# Minibinder design against an Actinomycetes META domain protein

Target, a META domain protein from Actinomycetes: MSIRGLAVSALMVSALLLPGCSSATSPVDDWGVDEPGQPQLTLSEDGRLSGTDGCNRLMGSWEEAGDSIQLSGIASTLMACEGVDTWLSGAQSLKVDGDTLHVFDAGGRELGTLRRH

Starting binder: SEEEEAEFALEFMRDLADEMKSKKLRKKLEKLIDELEGLSPEEINIIASENFNFEGGSEEEREAKKELYKDEKDKEKIEKYADELADILENQ

Folding the sequences together gives this model.
């Protein structure tokens, strides 16, 4: 008996639908608000990041690694700002969950979140 | 390596300059960066470490770098550049 009716082509159609979903969850965006004293990150398509922890400028690189985003080469200015919680300066990895960016330290502890702008 | 670190520090400073709204301060920072490129990688890294925190750096690590540079003449040069950089950053 020939195997002509196996509908193998259906598997190819399913694979084509997966790439479209990734654009809706892309890390490439502005996260947080651009207001004095507020944390903000911009992740760019070229793998760069920039922003502020509310006090200091932050710059570095990002790369997707599985379901997380790993940060590297993070540099910041060293100003002191009274009354500003600079929690974002501890960031080492990120996870995108729709319009929420979850931010983690080197030990995997969640430091906070930023909303997609 | 010291060379790679210095290149990254200079790139960070150029990125800061590109984001400055003040043309006067941008020009001052760009001129300072050009002068820094003429220094050794070790000198660049000390100047940068006085004004920036890099990838997991700590206050203890920054203080340790300062202690490595004991020649008084070189220390005065480094402090002058570091102070100039700090002044530019504080006035942006």
């Amino acid at each position: 008996m020939s195997i002509r009716g196996l509908a193998v082509s259906a598997l190819m159609v399913s694979a084509l639908l997966l790439p479209g979903c990734s654009s809706a969850t892309s890390p490439v965006d502005d996260w947080g608000v651009d207001e004095p004293g507020q944390p903000q990150l911009t992740l760019s398509e070229d793998g760069r990041l920039s922003g502020t922890d509310g006090c200091n400028r932050l710059m570095g690189s990002w790369e997707e690694a599985g379901d997380s985003i790993q940060l590297s080469g993070i540099a910041s200015t060293l100003m002191a700002c009274e009354g500003v919680d600079t929690w974002l300066s501890g960031a080492q990895s990120l996870k995108v969950d729709g319009d929420t960016l979850h931010v983690f330290d080197a030990g995997g502890r969640e430091l906070g979140t930023l909303r997609r702008h | 390596s010291e060379e790679e670190e210095a290149e990254f520090a200079l790139e960070f400073m150029r990125d800061l300059a590109d984001e400055m709204k003040s043309k006067k301060l941008r020009k001052k920072l760009e001129k300072l960066i050009d002068e820094l490129e003429g220094l050794s990688p070790e000198e660049i890294n000390i100047i940068a470490s006085e004004n920036f925190n890099f990838e997991g750096g700590s206050e203890e690590e920054r203080e340790a770098k300062k202690e490595l540079y004991k020649d008084e003449k070189d220390k005065e040069k480094i402090e002058k550049y570091a102070d100039e950089l700090a002044d530019i950053l504080e006035n942006q």

Every structure and binding outcome described here came from computational prediction, not measurement.

## 1. Glycine in place of Ser49

The binder's Ser49, in helix 3, had no steady contact with the target. The predicted affinity class for the glycine mutant was essentially unaltered, so the starting design remained the incumbent. Gly49 made no steady contact either, and the serine side chain was probably contributing little.

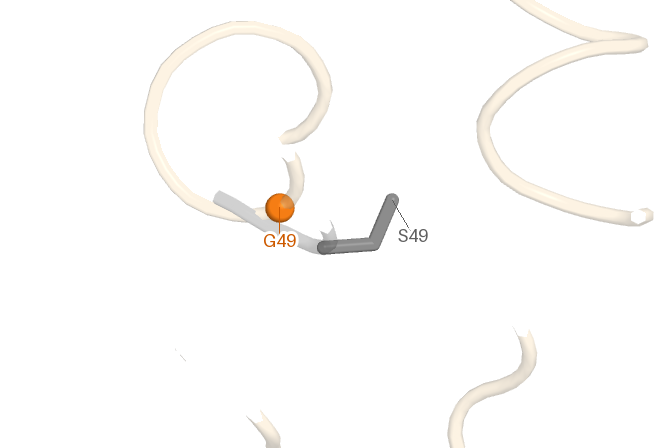
Glycine in place of binder Ser49, with old side chains gray, new ones orange and target residues blue in all close-ups, though here no target residue is near enough to draw. Throughout, dashed lines are the polar contacts of just the one model drawn; the text follows the consensus of the predictions, so the two can differ.

## 2. Tyrosine in place of Phe54

Phe54, in the binder loop after helix 3, rested against target Ala75. Predicted binding after the mutation was about the same, and phenylalanine was retained.

Tyr54 also rested on Ala75. Binder Phe8 picked up target Gly60, while binder Glu19 lost its salt bridge to target Arg57 and binder Glu55 stopped packing against target Gly73. The shared aromatic ring probably did the same job with or without a hydroxyl.

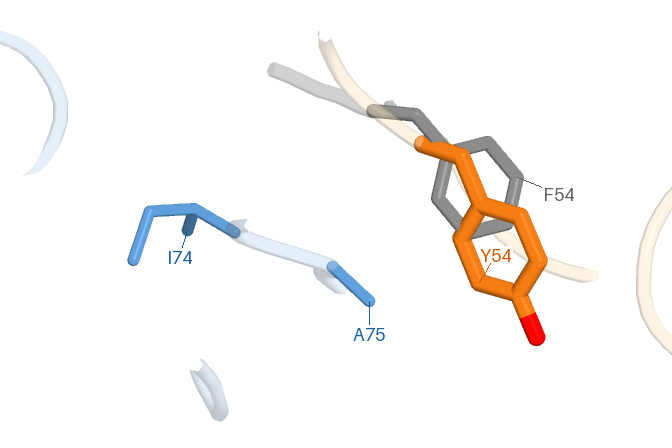
Tyrosine in place of binder Phe54, beside target Ile74 and Ala75.

## 3. Aspartate in place of Glu50

Glu50, in binder helix 3, only grazed target Leu78. After the mutation, the computed affinity for the target was about the same, and the incumbent stood. Asp50 grazed Leu78 too, suggesting that the length of this peripheral acidic side chain mattered little.

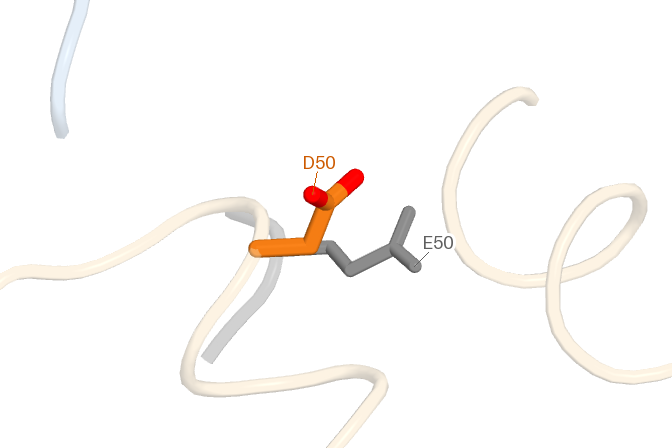
Aspartate in place of binder Glu50, with no target residue near enough to draw.

## 4. Histidine in place of Asn53

The binder's loop residue Asn53 formed a backbone-to-backbone hydrogen bond with target Ser76 and lay against target Leu78. The histidine mutant was predicted to bind far more strongly than the incumbent, and replaced it.

His53 kept the bond to Ser76 but did not pack on Leu78, so its own contacts did not explain the gain. The flat, polar imidazole ring may have favored a loop shape suited to the edge of the target's strand.

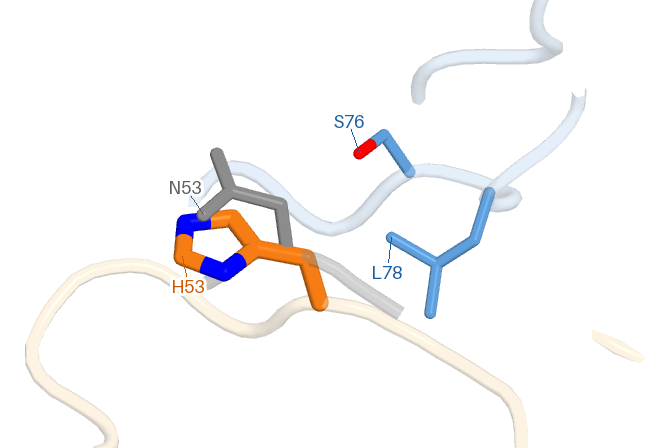
Histidine in place of binder Asn53, beside target Ser76 and Leu78.

## 5. Glutamine in place of Glu11

In the incumbent, Glu11 of binder helix 1 formed a salt bridge with target Arg48 and packed against target Met59. The predicted affinity class for the glutamine mutant was compromised, and the mutation was dropped.

Gln11 had no steady target contact. Binder Phe8 came off Met59, and binder Phe12 came off target Arg57 and Thr77, although binder Asn51 gained a backbone hydrogen bond to target Leu78. Glutamine is close to glutamate in size but uncharged, so the charge pair had probably helped seat this part of the helix.

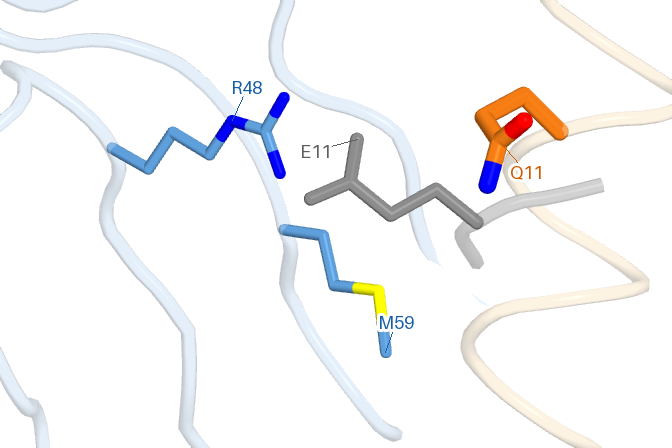
Glutamine in place of binder Glu11, beside target Arg48 and Met59.

## 6. Leucine in place of His53

The binder's His53 was held to target Ser76 by a hydrogen bond between their backbones. Modelled binding after the mutation was much weaker, and histidine stayed.

Leu53 preserved that bond and added packing on target Leu78, and binder Asp15 gained a salt bridge to target Arg48. However, binder Phe8 and Glu11 both lost target Met59, and binder Phe12 lost target Arg57. Asparagine, histidine and leucine all made the backbone bond, so histidine's advantage may have lain in how it positioned the rest of the binder.

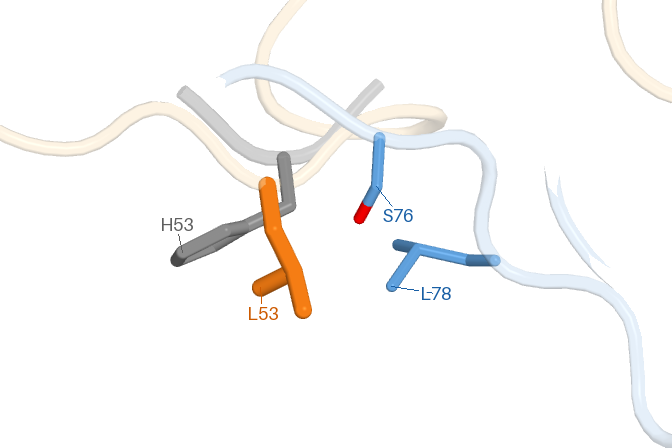
Leucine in place of binder His53, beside target Ser76 and Leu78.

## 7. Asparagine in place of Ser1

Ser1, at the binder's N-terminus, had no lasting contact with the target. After the mutation, the expected affinity was about the same, and serine was kept. Asn1 also stayed clear of the interface, where one small polar residue presumably served as well as another.

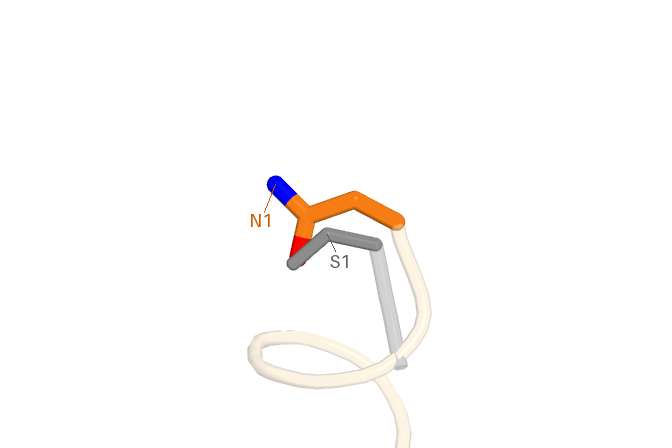
Asparagine in place of binder Ser1, with no target residue near enough to draw.

## 8. Tyrosine in place of Phe54

This mutation was repeated in the incumbent carrying His53, where the binder's Phe54 still leaned on target Ala75. The mutant was predicted to bind about as strongly as the incumbent and was not adopted.

Tyr54 maintained the Ala75 contact, while binder Phe12 lost its packing on target Thr77. In both backgrounds the hydroxyl appeared to be tolerated without adding anything.

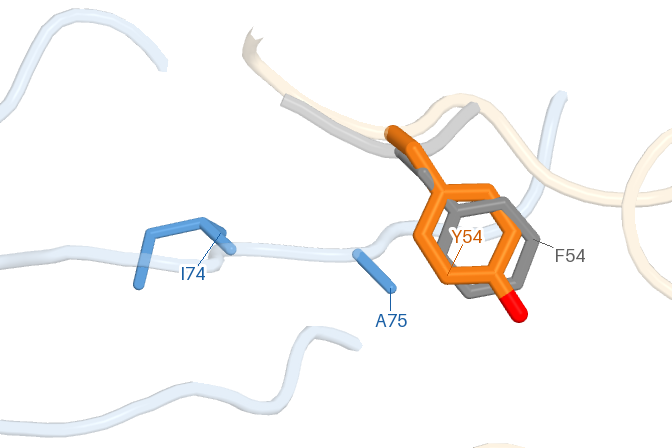
Tyrosine in place of binder Phe54, beside target Ile74 and Ala75.

## 9. Proline in place of Glu11

The binder's Glu11 paired with target Arg48 and touched target Met59 from helix 1. The predicted affinity class for the proline mutant was severely compromised, and glutamate was retained.

Pro11 made no steady contact. Binder Phe8 lost target Met59 and Ala75, and binder Phe12 lost target Arg57. Binder Leu16 and Glu19 now met Met59, and binder Asn51 gained a backbone hydrogen bond to target Leu78, suggesting a shifted pose. Like glutamine, proline removed the charge. It also lacks the backbone NH needed for helical hydrogen bonding, which may explain the heavier penalty.

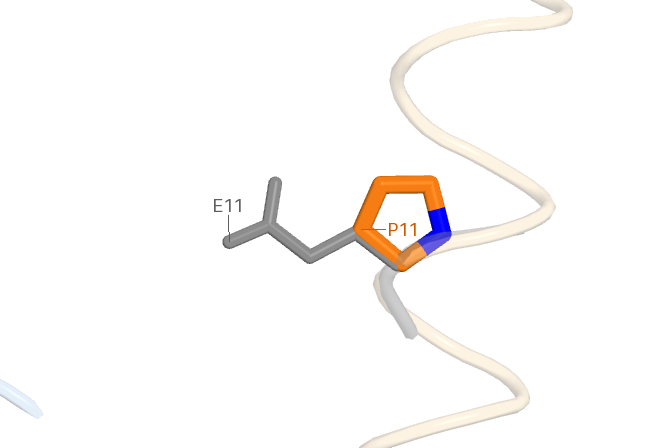
Proline in place of binder Glu11, with the old binder laid onto the new pose and no target residue near enough to draw.

## 10. Arginine in place of Leu16

Leu16, in binder helix 1, packed against both Arg57 and Thr77 of the target. Computed binding after the mutation was far weaker, and the incumbent was unchanged.

Arg16 touched Arg57 but no longer Thr77. Leucine's compact hydrocarbon probably suited the nonpolar parts of both target side chains, whereas arginine gave up one contact and brought a positive charge next to another.

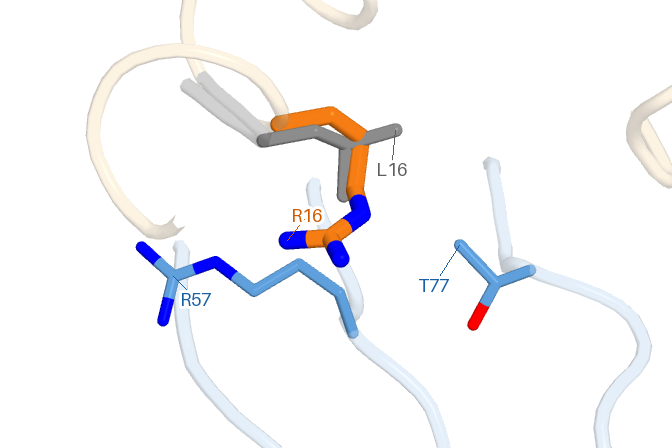
Arginine in place of binder Leu16, beside target Arg57 and Thr77.

## 11. Valine in place of Ile46 and aspartate in place of Glu61

Neither Ile46, in binder helix 3, nor Glu61, in binder helix 4, touched the target steadily. After the two mutations, the predicted affinity was higher, and the double mutant became the incumbent.

Val46 and Asp61 made no steady target contacts either, leaving the gain unexplained by the interface. Each shortened a side chain by one carbon, which might have adjusted the binder's own fold. Neither was tested alone, so the credit could not be divided.

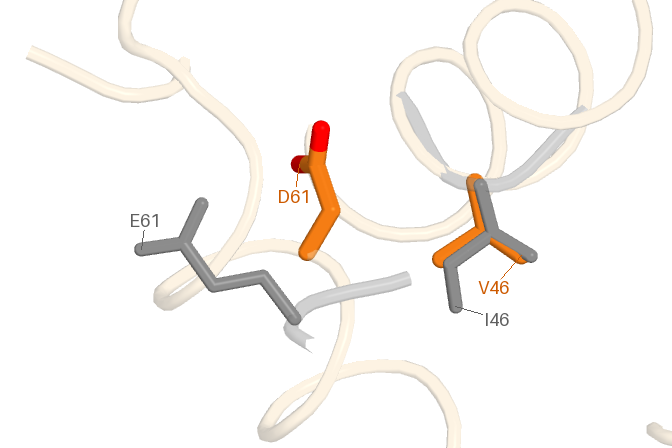
Valine in place of binder Ile46 and aspartate in place of binder Glu61, with no target residue near enough to draw.

## 12. Glutamate in place of Phe54

The ring of the binder's Phe54 sat against target Ala75. The glutamate mutant was predicted to bind much less strongly than the incumbent and was set aside.

Glu54 only brushed target Ile74 and Ala75. Binder Asp15 also lost target Met59, and binder Glu19 lost its salt bridge to target Arg57. Since tyrosine had been tolerated, this nonpolar patch appeared to need a broad surface that a flexible, charged side chain could not supply.

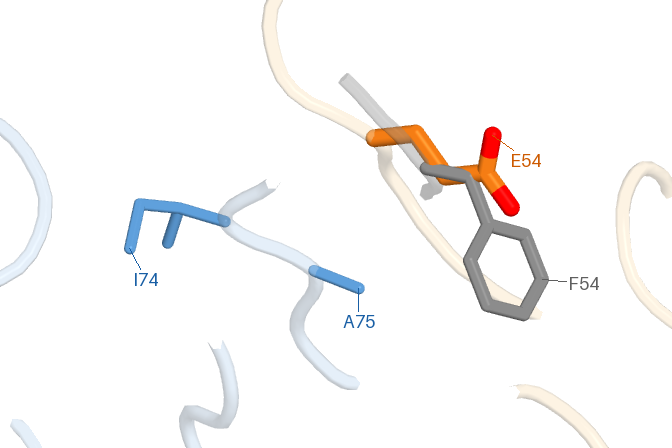
Glutamate in place of binder Phe54, beside target Ile74 and Ala75.

## 13. Asparagine in place of Ser1

The N-terminal mutation was tried again in the current incumbent, whose Ser1 still had no steady target contact. The predicted affinity class was practically unaltered, and the mutation was not carried forward. Asn1 again found no partner on the target, consistent with a terminus that played little part in the interface.

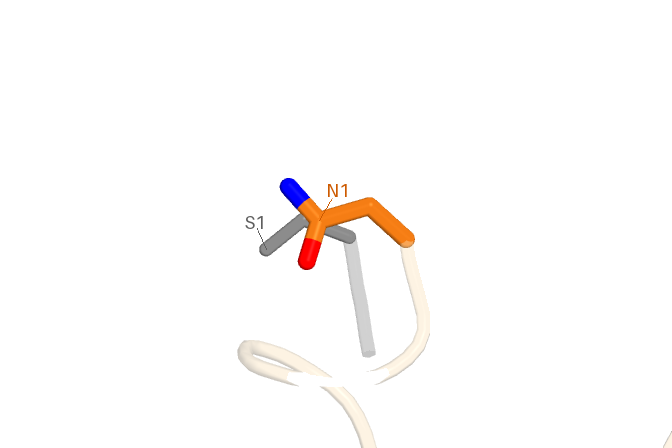
Asparagine in place of binder Ser1, with no target residue near enough to draw.

## 14. Histidine in place of Glu19

Glu19, in binder helix 1, both packed against target Arg57 and formed a salt bridge with it. Modelled binding after the mutation was stronger, and this mutant took over as the incumbent.

His19 kept the packing without the salt bridge, and binder His53 gained contact with target Leu78. An imidazole ring can lie against arginine's flat guanidinium group, which may have suited this spot better than a charge pair. The added loop contact may also have helped.

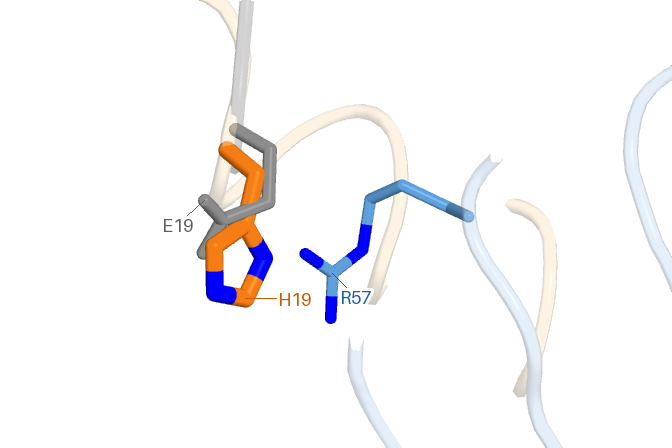
Histidine in place of binder Glu19, beside target Arg57.

## 15. Glutamate in place of Leu16

The binder's Leu16 still spanned target Arg57 and Thr77 from helix 1. After the mutation, the computed affinity for the target was lower, and leucine stayed.

Glu16 packed on Arg57 and formed a salt bridge with it, but lost Thr77, while binder His53 lost target Leu78. The complementary charge may explain why glutamate cost less than arginine had, yet it apparently could not replace leucine's nonpolar fit against both residues.

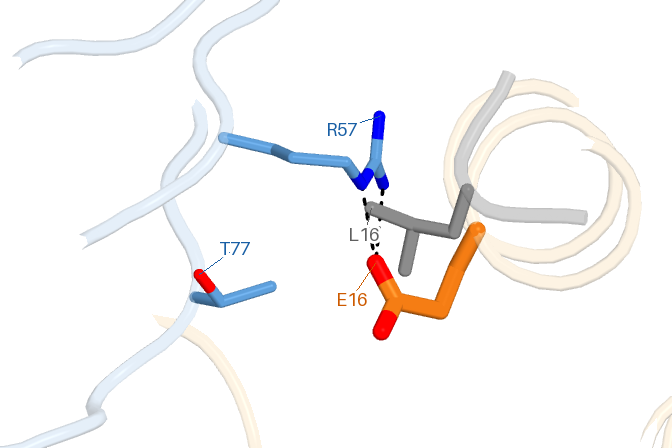
Glutamate in place of binder Leu16, beside target Arg57 and Thr77.

## 16. Lysine in place of Leu16 and leucine in place of Phe52

The binder's Leu16 contacted target Arg57 and Thr77, and its loop residue Phe52 also lay on Thr77. The double mutant was predicted to bind far less strongly than the incumbent, and neither mutation was kept.

Lys16 retained Thr77 but lost Arg57. Leu52 still touched Thr77, and binder Glu55 gained packing on target Gly73. Repulsion between lysine and Arg57 would fit the earlier results at position 16, but the loss of the ring at position 52 could also have contributed.

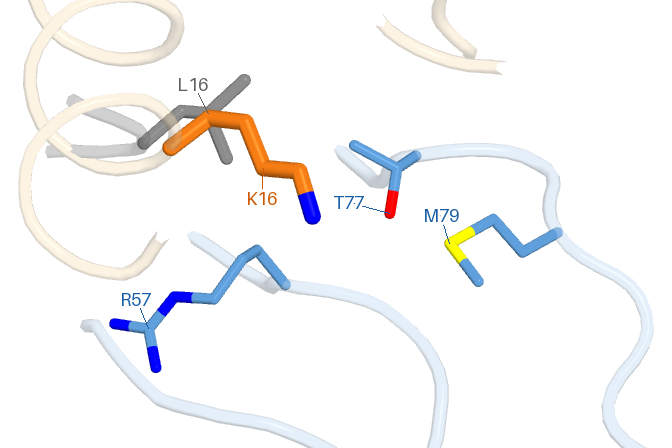
Lysine in place of binder Leu16, beside target Arg57, Thr77 and Met79.

## 17. Aspartate in place of Ser22

Ser22, in the binder loop after helix 1, had no steady target contact. The expected affinity class for the aspartate mutant was essentially unaltered, and the incumbent stood. Asp22 made no steady contact either, so its charge was probably too far from a partner to matter.

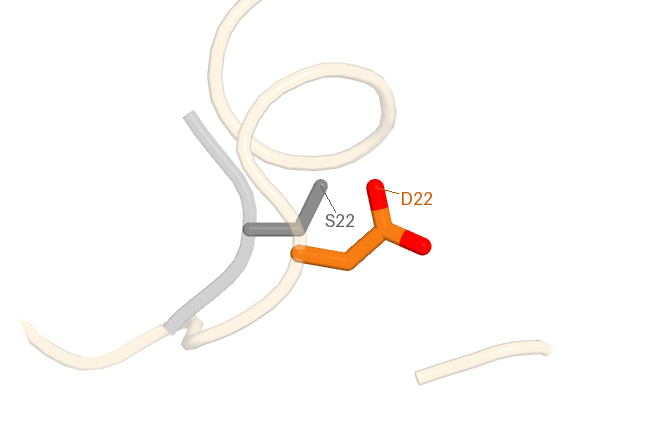
Aspartate in place of binder Ser22, with no target residue near enough to draw.

## The best design and what the target favored

The best design was mutant 14, carrying His19, Val46, His53 and Asp61. It was predicted to bind far more strongly than the starting binder, and its interface was modelled with confidence.

Final binder: SEEEEAEFALEFMRDLADHMKSKKLRKKLEKLIDELEGLSPEEINVIASENFHFEGGSEEDREAKKELYKDEKDKEKIEKYADELADILENQ

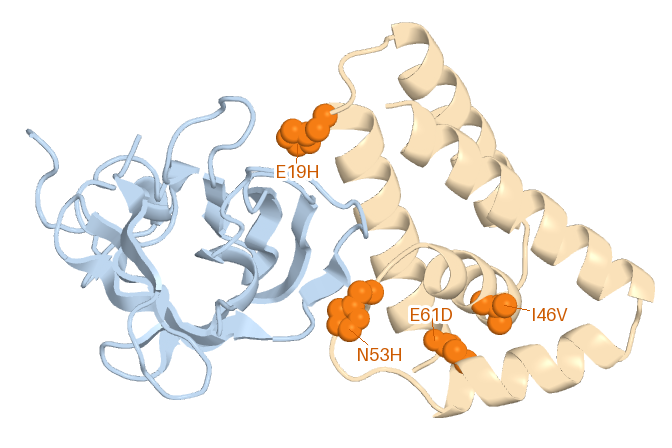
The final complex, with the target pale blue, the binder pale orange and the side chains that differ from the start as orange spheres.

Binder helix 1 carried one part of the interface. Its Phe8 and Phe12 both covered target Met59 and Ala75, with Phe8 also reaching Arg48 and Gly60, and Phe12 reaching Arg57, Leu58, Ser76 and Thr77. Binder Asp15 formed a salt bridge with target Arg57. None of these three binder positions was mutated. Elsewhere on the helix, the predictions favored a negative charge at position 11 for target Arg48, a hydrophobic leucine at 16 against target Arg57 and Thr77, and histidine over glutamate at 19.

The binder loop from 52 to 55 carried the other part. Its Phe52 lay on target Thr77, and its His53 and Glu55 made backbone hydrogen bonds with target Ser76 and Ile74, respectively. Glu55 also hydrogen-bonded to target Gly73 and Gln92. Here the predictions strongly favored histidine at 53 and accepted either phenylalanine or tyrosine at 54, over target Ala75. Away from the interface, they favored binder Val46 and Asp61 as a pair.

The predictions argued against glutamine or proline at binder position 11, a charge at 16, leucine at 53 and glutamate at 54. An extra salt bridge was no guarantee of better predicted binding, particularly when it came at the expense of nonpolar packing.